Q: The target is a PepSY domain-containing protein from Fibrella, possibly just one domain of it.

Target sequence: MPQLTEQEVIKMAAQALQTHKMGFDPLEGFQARYVENKSLRDGQIDSVWIVSYVTPPSSFDQHDHFMYISDSRGEILYIITQSGYVG

Starting nanobody, numbered sequentially along the chain: QVQLVESGGGLVQAGGSLRLSCAASGFTYTIYSAYWYRQAPGKEREWVAAIYSPGGSIRYADSVKGRFTISRDNAKNTVYLQMNSLKPEDTAVYYCNVLLVSEYSDFHWYWGQGTQVTVSA

In silico complex, binder last:
Amino acid sequence: MPQLTEQEVIKMAAQALQTHKMGFDPLEGFQARYVENKSLRDGQIDSVWIVSYVTPPSSFDQHDHFMYISDSRGEILYIITQSGYVG
Amino acid sequence: QVQLVESGGGLVQAGGSLRLSCAASGFTYTIYSAYWYRQAPGKEREWVAAIYSPGGSIRYADSVKGRFTISRDNAKNTVYLQMNSLKPEDTAVYYCNVLLVSEYSDFHWYWGQGTQVTVSA
């Protein structure tokens, strides 16, 4: 059973993007998925929420982003993008 | 190892059509999202079209709306770009870019090598 709810992790993601002045496409919005025992970037295993969103439409790109949120620690770990990790 | 095979490029007269394909092989992944870009000589690579997540939204650059259609066949792990009403300014190397996902939610981006599209007046 996740400790965070879908609504909580979506709120966390939206607030983090606003704080860092990063955008998302509101027509696509956020989707969240819970994954147990996910192998992370640093090799640790944790249960995480993966929040997917797309950057705002622009003439130069519009790409998928995946924000990883630790369910156990209640914190944002990093964002995976086409160019690599942010965070 | 994942490979992308692009095909369908070539020379066509203005007003004509081409269908580009981008097939992913590597056997344990499905296409999550896919993108087409193009790069004309002396210009920066520009985004053309995208199809997000299975059954998700489709987006086009303004310069190709109404003329180009992106689609996919998940059973074949293949993405298509149908290009109609082609114009000389569509001349470019076209690149597919696919985001693959495993059953364990591992996400990986791959680029094709590009296929030349040349539209003559």
């Amino acid at each position: 059973m996740p400790q965070l709810t879908e609504q909580e992790v979506i709120k966390m993601a939206a607030q983090a993007l606003q704080t860092h002045k990063m955008g998302f496409d509101p027509l696509e919005g956020f989707q969240a998925r819970y994954v147990e025992n996910k192998s992370l970037r640093d090799g640790q295993i944790d249960s995480v929420w993966i929040v997917s969103y797309v950057t705002p439409p622009s003439s130069f790109d519009q790409h998928d982003h995946f924000m990883y949120i630790s369910d156990s620690r209640g914190e944002i770990l990093y964002i995976i993008t086409q160019s690599g990790y942010v965070g | 190892q994942v490979q992308l095979v692009e095909s369908g490029g070539g020379l066509v007269q203005a007003g004509g059509s081409l269908r580009l394909s981008c097939a992913a092989s590597g056997f344990t992944y499905t296409i999550y999202s896919a993108y087409w870009y193009r790069q004309a000589p002396g210009k920066e690579r520009e985004w053309v079209a995208a199809i997000y997540s299975p059954g998700g939204s489709i987006r086009y650059a303004d310069s190709v709306k109404g003329r180009f259609t992106i689609s996919r066949d998940n059973a074949k792990n293949t993405v298509y770009l149908q290009m109609n009403s082609l114009k000389p300014e569509d001349t470019a190397v076209y690149y597919c870019n696919v985001l693959l996902v495993s059953e364990y939610s591992d996400f990986h981006w791959y680029w094709g090598q590009g296929t030349q599209v040349t539209v003559s007046a």

A: Every structure here is modelled, and every binding outcome is a prediction drawn from those models rather than a measurement.

Q: Tell me what Y32G does to affinity for the target.

A: It lowers the predicted affinity. In the starting design, Tyr32 of the binder's CDR1 rests against the target's Phe66. With glycine, no reliable pose emerges. Removing the ring probably uncovers that hydrophobic surface and loosens the loop. The starting design remains the template for further swaps.

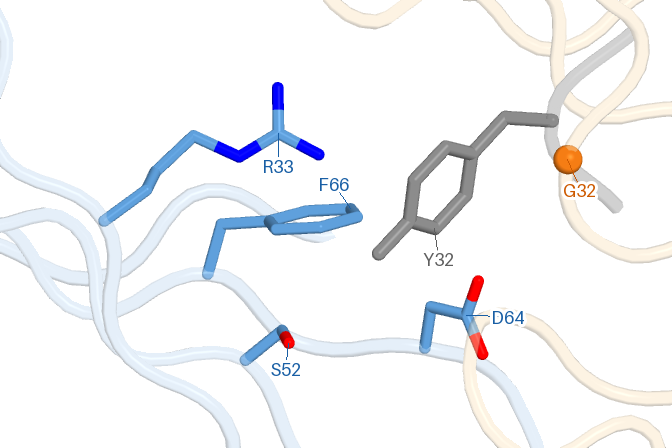
Y32G near the target's Arg33, Ser52, Asp64 and Phe66, with the old side chain gray, the new one orange and target residues blue. Each close-up shows one of several predicted models, with close polar atoms joined by dashes; the text follows the consensus of the predictions, so the two can differ.

Q: Would the F107P mutant bind the target less well than the template?

A: No, it is predicted to bind far better. Phe107 in CDR3 touches the target's Phe66, while proline reaches both Phe66 and Ile80. Its compact ring may suit this hydrophobic patch and steady the loop. Elsewhere, the binder's Tyr52 and Ser57 gain contacts with the target's Glu28, though some hydrogen bonds to the target's Arg33, Lys38 and Asp64 disappear. This mutant becomes the template.

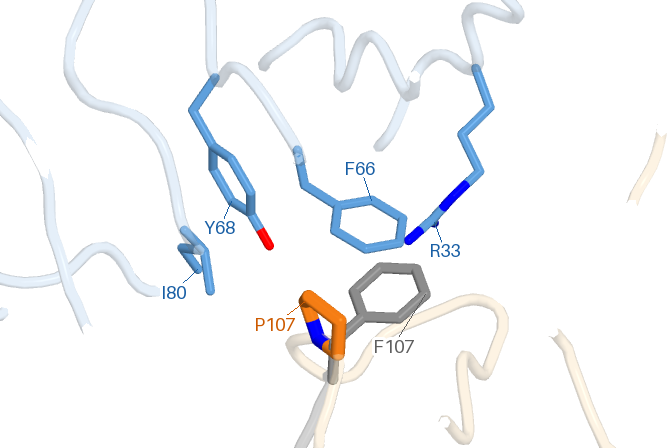
F107P beside the target's Arg33, Phe66, Tyr68 and Ile80.

Q: What verdict would you give Y32M/S57R/R59N for binding the target?

A: Unfavourable; predicted binding goes down. Met32 keeps the contact with the target's Phe66 but loses the hydrogen bond that Tyr32 makes to the target's Ser52 in the template. In CDR2, Arg57 replaces serine's hydrogen bonds to the target's Glu28 with a salt bridge and touches Leu27. Asn59 hydrogen-bonds to the target's Gln62 but gives up arginine's salt bridge with Asp25. The new contacts apparently don't repay the losses, though no single swap can be blamed.

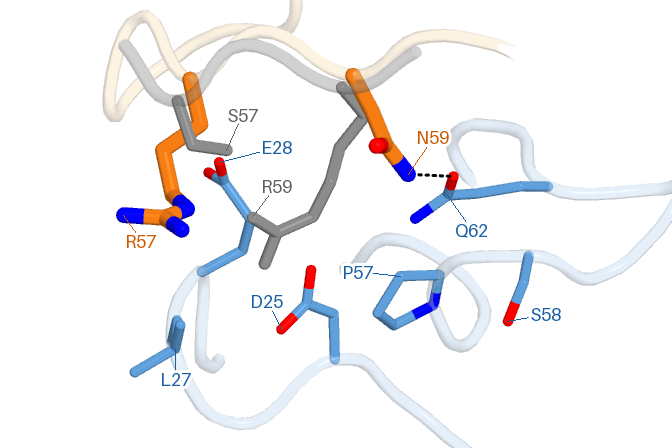
S57R and R59N among the target's Asp25, Leu27, Glu28 and Gln62.

Q: Would you expect P107S to help this binder engage the target?

A: No, it should hinder engagement severely. The template's Pro107 lies against the target's Phe66 and Ile80, and the serine mutant cannot be placed with confidence. Since phenylalanine and proline both fare better, this position seems to need a nonpolar side chain.

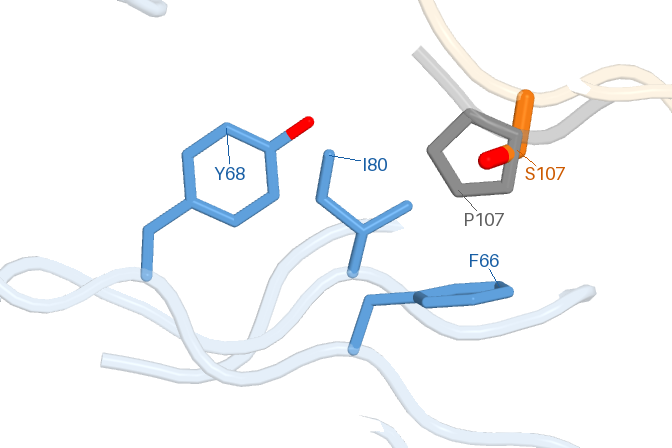
P107S next to the target's Phe66, Tyr68 and Ile80.

Q: Could S33P give the binder a tighter hold on the target?

A: No, the predicted hold is much looser. Ser33 in CDR1 hydrogen-bonds to the target's Asp64, whereas proline yields no dependable model of the complex. Proline has neither a hydroxyl nor a backbone NH to donate, and it may also distort the loop.

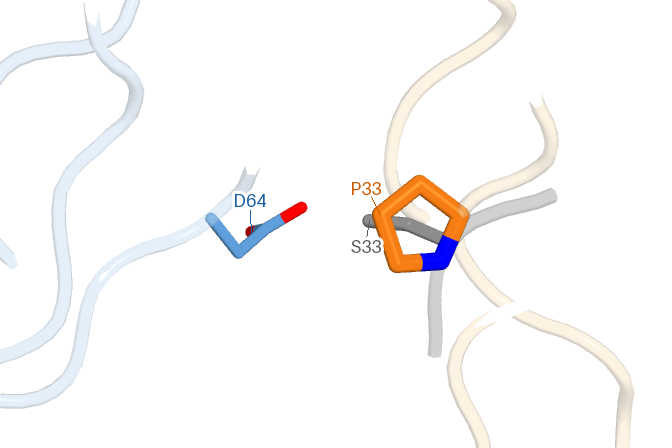
S33P with the target's Asp64.

Q: Would Y52S/S53I/P54R be a stronger or a weaker candidate for binding the target?

A: Weaker, the prediction suggests. In CDR2, Tyr52 spreads across the target's Glu28, Val54, Gln62 and Asp64, while serine manages only a hydrogen bond to Glu28. Ile53 makes no lasting contact where serine was already marginal. Arg54 keeps proline's contact with the target's Gln31 and adds a salt bridge to Glu28. Losing the broad aromatic surface is a plausible cost, but the swaps aren't separated here.

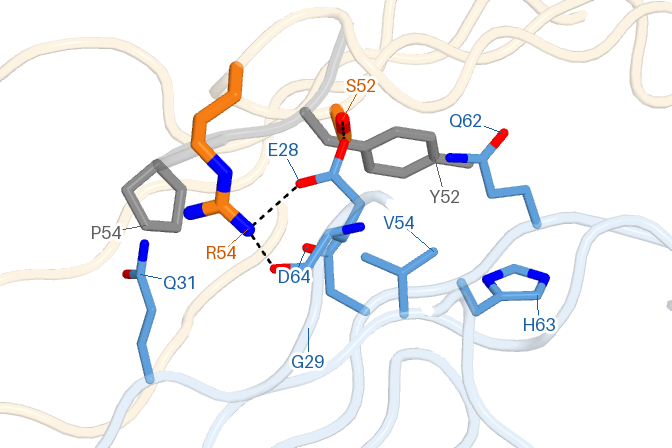
Y52S and P54R near the target's Glu28, Gln31, Val54, Gln62 and Asp64.

Q: Tell me what G56R/L99F/W109Y does to affinity for the target.

A: It sharply lowers the predicted affinity, and the pose shifts. Where CDR2's Gly56 only grazes the target's Glu28, arginine reaches Gln31, Ser52 and their neighbours and forms a salt bridge with Asp64. In CDR3, Phe99 keeps the target's Phe66 but trades Asp64 for Ile80. Tyr109 loses tryptophan's contact with Phe66, while touching the target's His63 and bonding to the Asp64 backbone. The binder's Tyr32, Trp47 and Tyr52 also lose contacts, so the new ones may come at the expense of the overall fit.

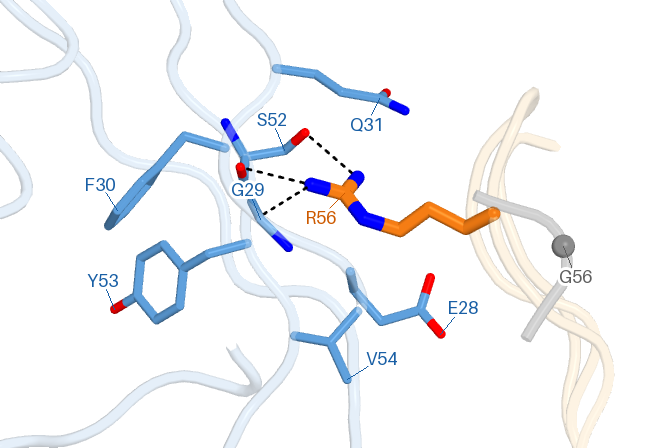
G56R among the target's Glu28, Gly29, Gln31, Ser52, Tyr53 and Val54.

Q: Would the Y52F mutant bind the target less well than the template?

A: No, it is predicted to bind better. Removing the hydroxyl costs a hydrogen bond to the backbone of the target's Gln62, but the ring still covers Glu28, Val54, Gln62 and Asp64 and now meets His63. The binder's Tyr35 and Tyr37 also gain contacts around His63, although its Trp47 leaves the target's Phe60. The plain ring seems to let this region settle more snugly. This is the new template.

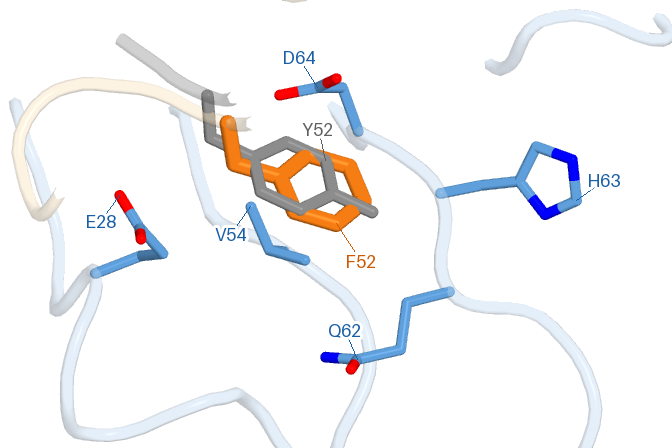
Y52F against the target's Glu28, Val54, Gln62, His63 and Asp64.

Q: What verdict would you give P54R alone for binding the target?

A: Neutral; predicted binding is about flat. Pro54 in CDR2 leans on the target's Gln31, and arginine merely brushes it, without the Glu28 salt bridge seen in the earlier combination. The binder's Tyr32 picks up a contact with the target's Asp64. Position 54 seems to contribute little, and the template keeps proline.

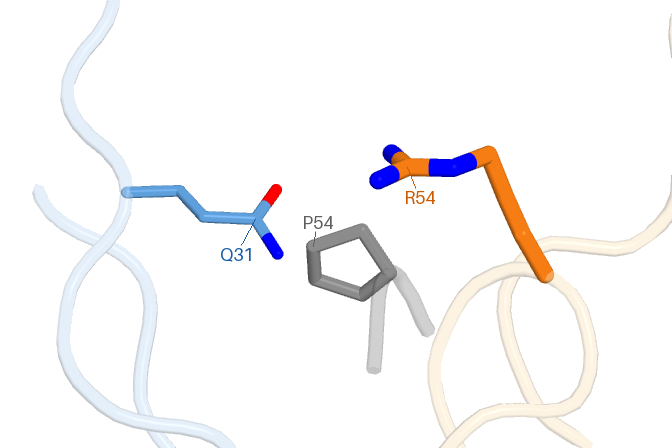
P54R near the target's Gln31, with the old binder laid onto the new pose.

Q: Would you expect W109M to help this binder engage the target?

A: No, it should hinder engagement greatly. Trp109 in CDR3 spans the target's Asp64, Phe66, Thr81 and Gln82, of which methionine retains only Gln82. A backbone hydrogen bond from the binder's Glu103 to the target's Arg33 goes too. A slim, flexible side chain apparently cannot replace the broad indole, even though it is hydrophobic.

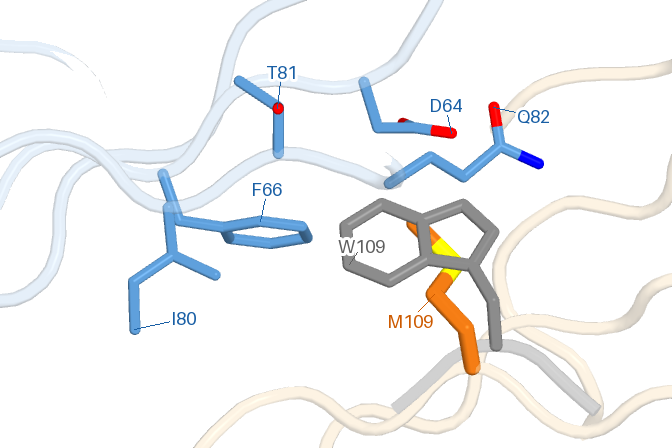
W109M beside the target's Asp64, Phe66, Ile80, Thr81 and Gln82.

Q: Could F52N give the binder a tighter hold on the target?

A: No, a looser hold is predicted. Asparagine touches the target's Val54 and hydrogen-bonds to Asp64, but gives up the ring's contacts with Glu28, Gln62 and His63. The binder's Gly55 also loses its backbone bond to Glu28. The added polar bond seems poor compensation for the lost surface.

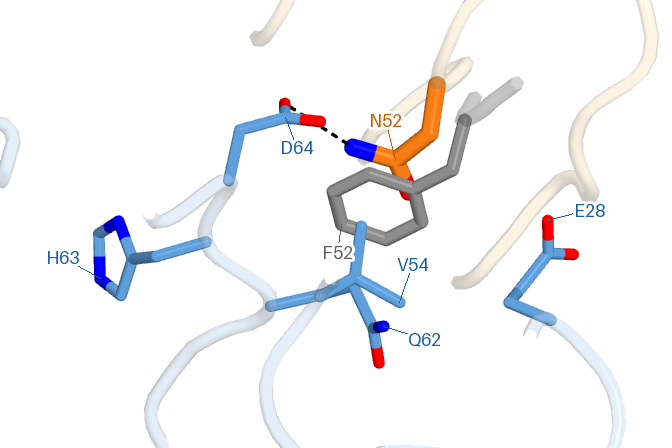
F52N with the target's Glu28, Val54, Gln62, His63 and Asp64.

Q: Would F52M be a stronger or a weaker candidate for binding the target?

A: Weaker, going by the model. Methionine keeps the target's Val54 and His63 but misses Glu28, Gln62 and Asp64. The binder's Tyr37 and Ser57 lose hydrogen bonds as well. Flat aromatic shape therefore seems to matter here, beyond hydrophobicity.

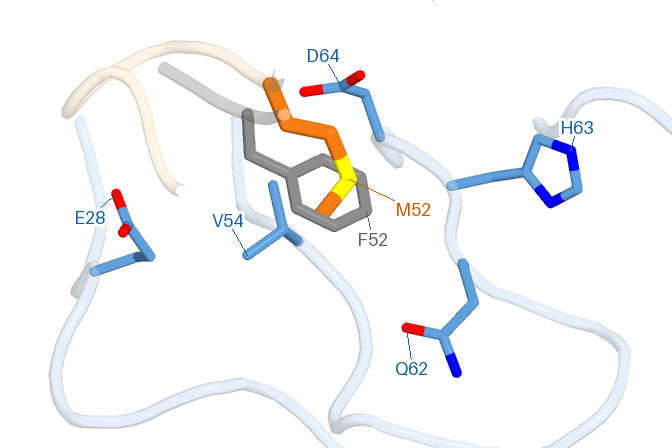
F52M near the target's Glu28, Val54, Gln62, His63 and Asp64.

Q: Tell me what F52P does to affinity for the target.

A: It lowers the predicted affinity steeply. Proline sustains none of phenylalanine's contacts, and the binder's Tyr35 and Tyr37 let go of the target's His63. Contacts gained with the target's Phe60 and Lys38 don't make up for this. Proline is probably too short for the site and may also bend the CDR2 backbone.

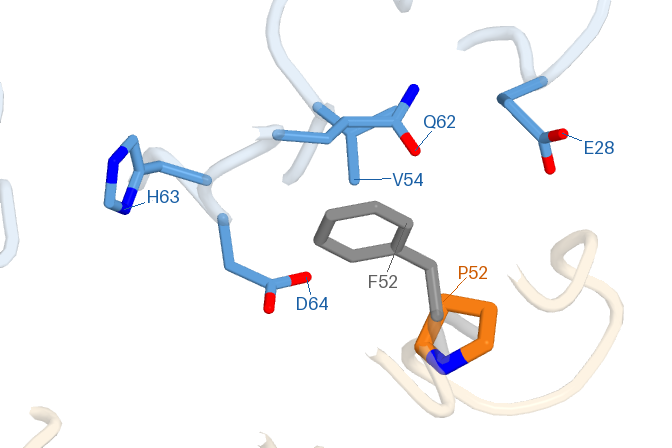
F52P alongside the target's Glu28, Val54, Gln62, His63 and Asp64.

Q: Would the S102A mutant bind the target less well than the template?

A: No, it should bind about as well. This CDR3 residue hydrogen-bonds to the target's Arg33 through its backbone, which alanine does too. The hydroxyl appears dispensable, but with no gain the template keeps serine.

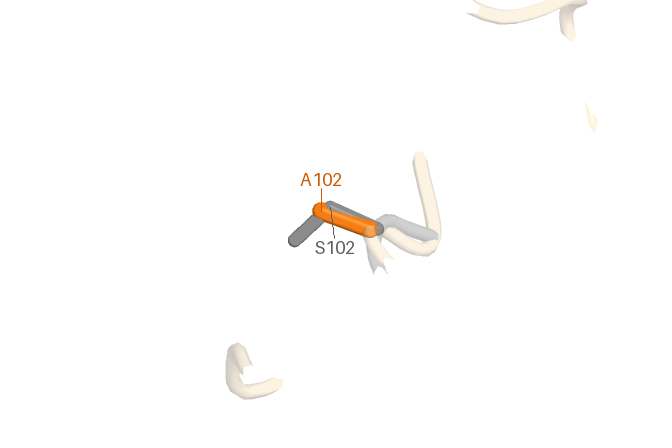
S102A, with no target residue close enough to be drawn.

Q: What verdict would you give N97G for binding the target?

A: Unfavourable; predicted binding drops. Asn97, at the base of CDR3, hydrogen-bonds to the target's Gln82, and glycine makes no stable contact. The binder's Trp47 regains the target's Phe60, but its Tyr35 loses contact with His63 and the Asp64 backbone. Asparagine may thus support neighbouring contacts besides making its own.

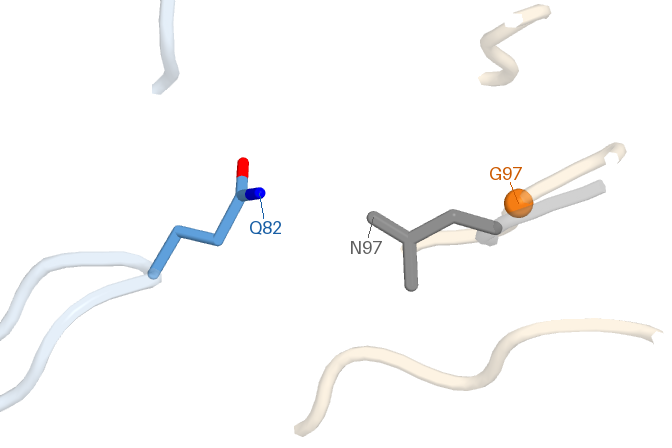
N97G with the target's Gln82.

Q: Would you expect S53R/I58P/E103S to help this binder engage the target?

A: Yes, it should help. In CDR2, Ser53 hardly reaches the target's Glu28, whereas arginine hydrogen-bonds to that residue's backbone and to Gln31, which it also lies against. Position 58 has no persistent contact before or after, and CDR3's Ser103 keeps glutamate's backbone bond to the target's Arg33. The binder's Arg59 gains a salt bridge with Glu28 and its Tyr104 meets the target's Val35, while its Tyr37, Pro54 and Gly55 lose contacts. Arginine's reach is a plausible reason for the gain, but no swap is tested alone. All of them enter the template.

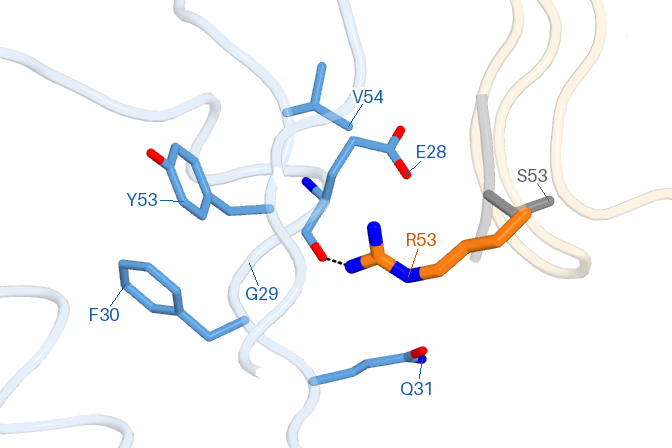
S53R near the target's Glu28, Gly29, Phe30 and Gln31.

Q: Could S102Y give the binder a tighter hold on the target?

A: No, the predicted hold stays similar. Tyrosine, like serine and alanine, makes only the backbone hydrogen bond to the target's Arg33, which suggests the side chain points away from the interface. The template is unchanged.

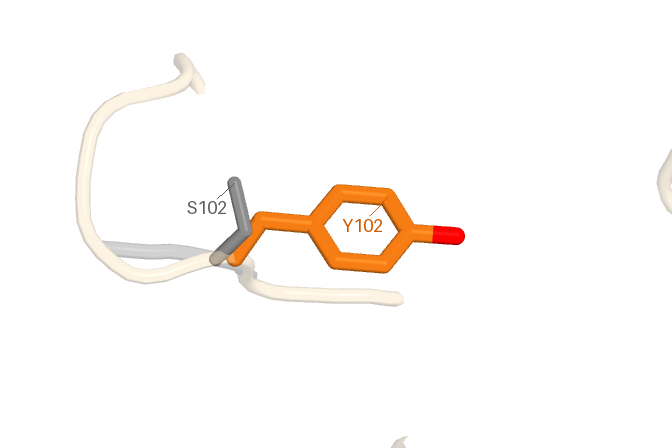
S102Y, with no target residue near enough to be drawn.

Q: Which design comes out best overall?

A: The one carrying Y52F/S53R/I58P/E103S/F107P. It is predicted to bind far better than the starting design, and its interface is modelled with confidence.

Final sequence: QVQLVESGGGLVQAGGSLRLSCAASGFTYTIYSAYWYRQAPGKEREWVAAIFRPGGSPRYADSVKGRFTISRDNAKNTVYLQMNSLKPEDTAVYYCNVLLVSSYSDPHWYWGQGTQVTVSA

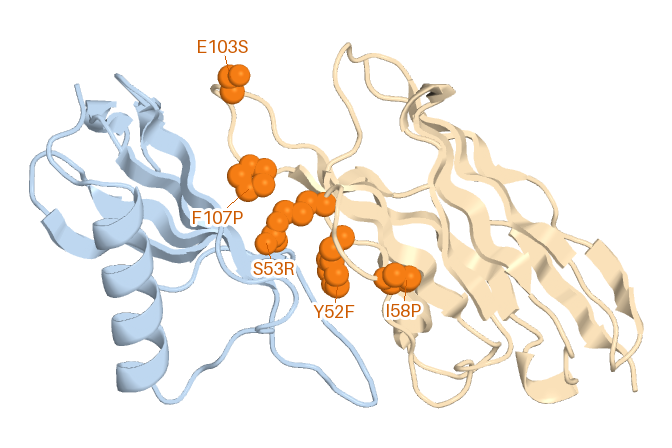
The whole final complex, with the target pale blue, the binder pale orange and side chains that differ from the start as orange spheres.

Q: What does this target want from a binder?

A: The predictions favour nonpolar cover for the target's Phe66 and Ile80, supplied by a compact proline at binder position 107, a broad tryptophan at 109 and, against Phe66, Tyr32. They also favour an aromatic ring at 52, preferably phenylalanine, lying across the target's Val54, Gln62, His63 and Asp64.

Around these patches, they favour keeping hydrogen-bonding side chains: the binder's Ser33 and Tyr35 for the target's Asp64, and Asn97 for Gln82. The best design also faces the acidic loop holding the target's Asp25 and Glu28 with arginines at 53 and 59, though their individual worth is untested. Position 102 tolerates small or large side chains, and 54 accepts proline or arginine.

The predictions argue against glycine at 32 or 97, proline at 33, non-aromatic residues at 52, serine at 107 and methionine at 109. They also caution against giving up well-fitted surfaces for new salt bridges, since several mutants gain one and still fare worse.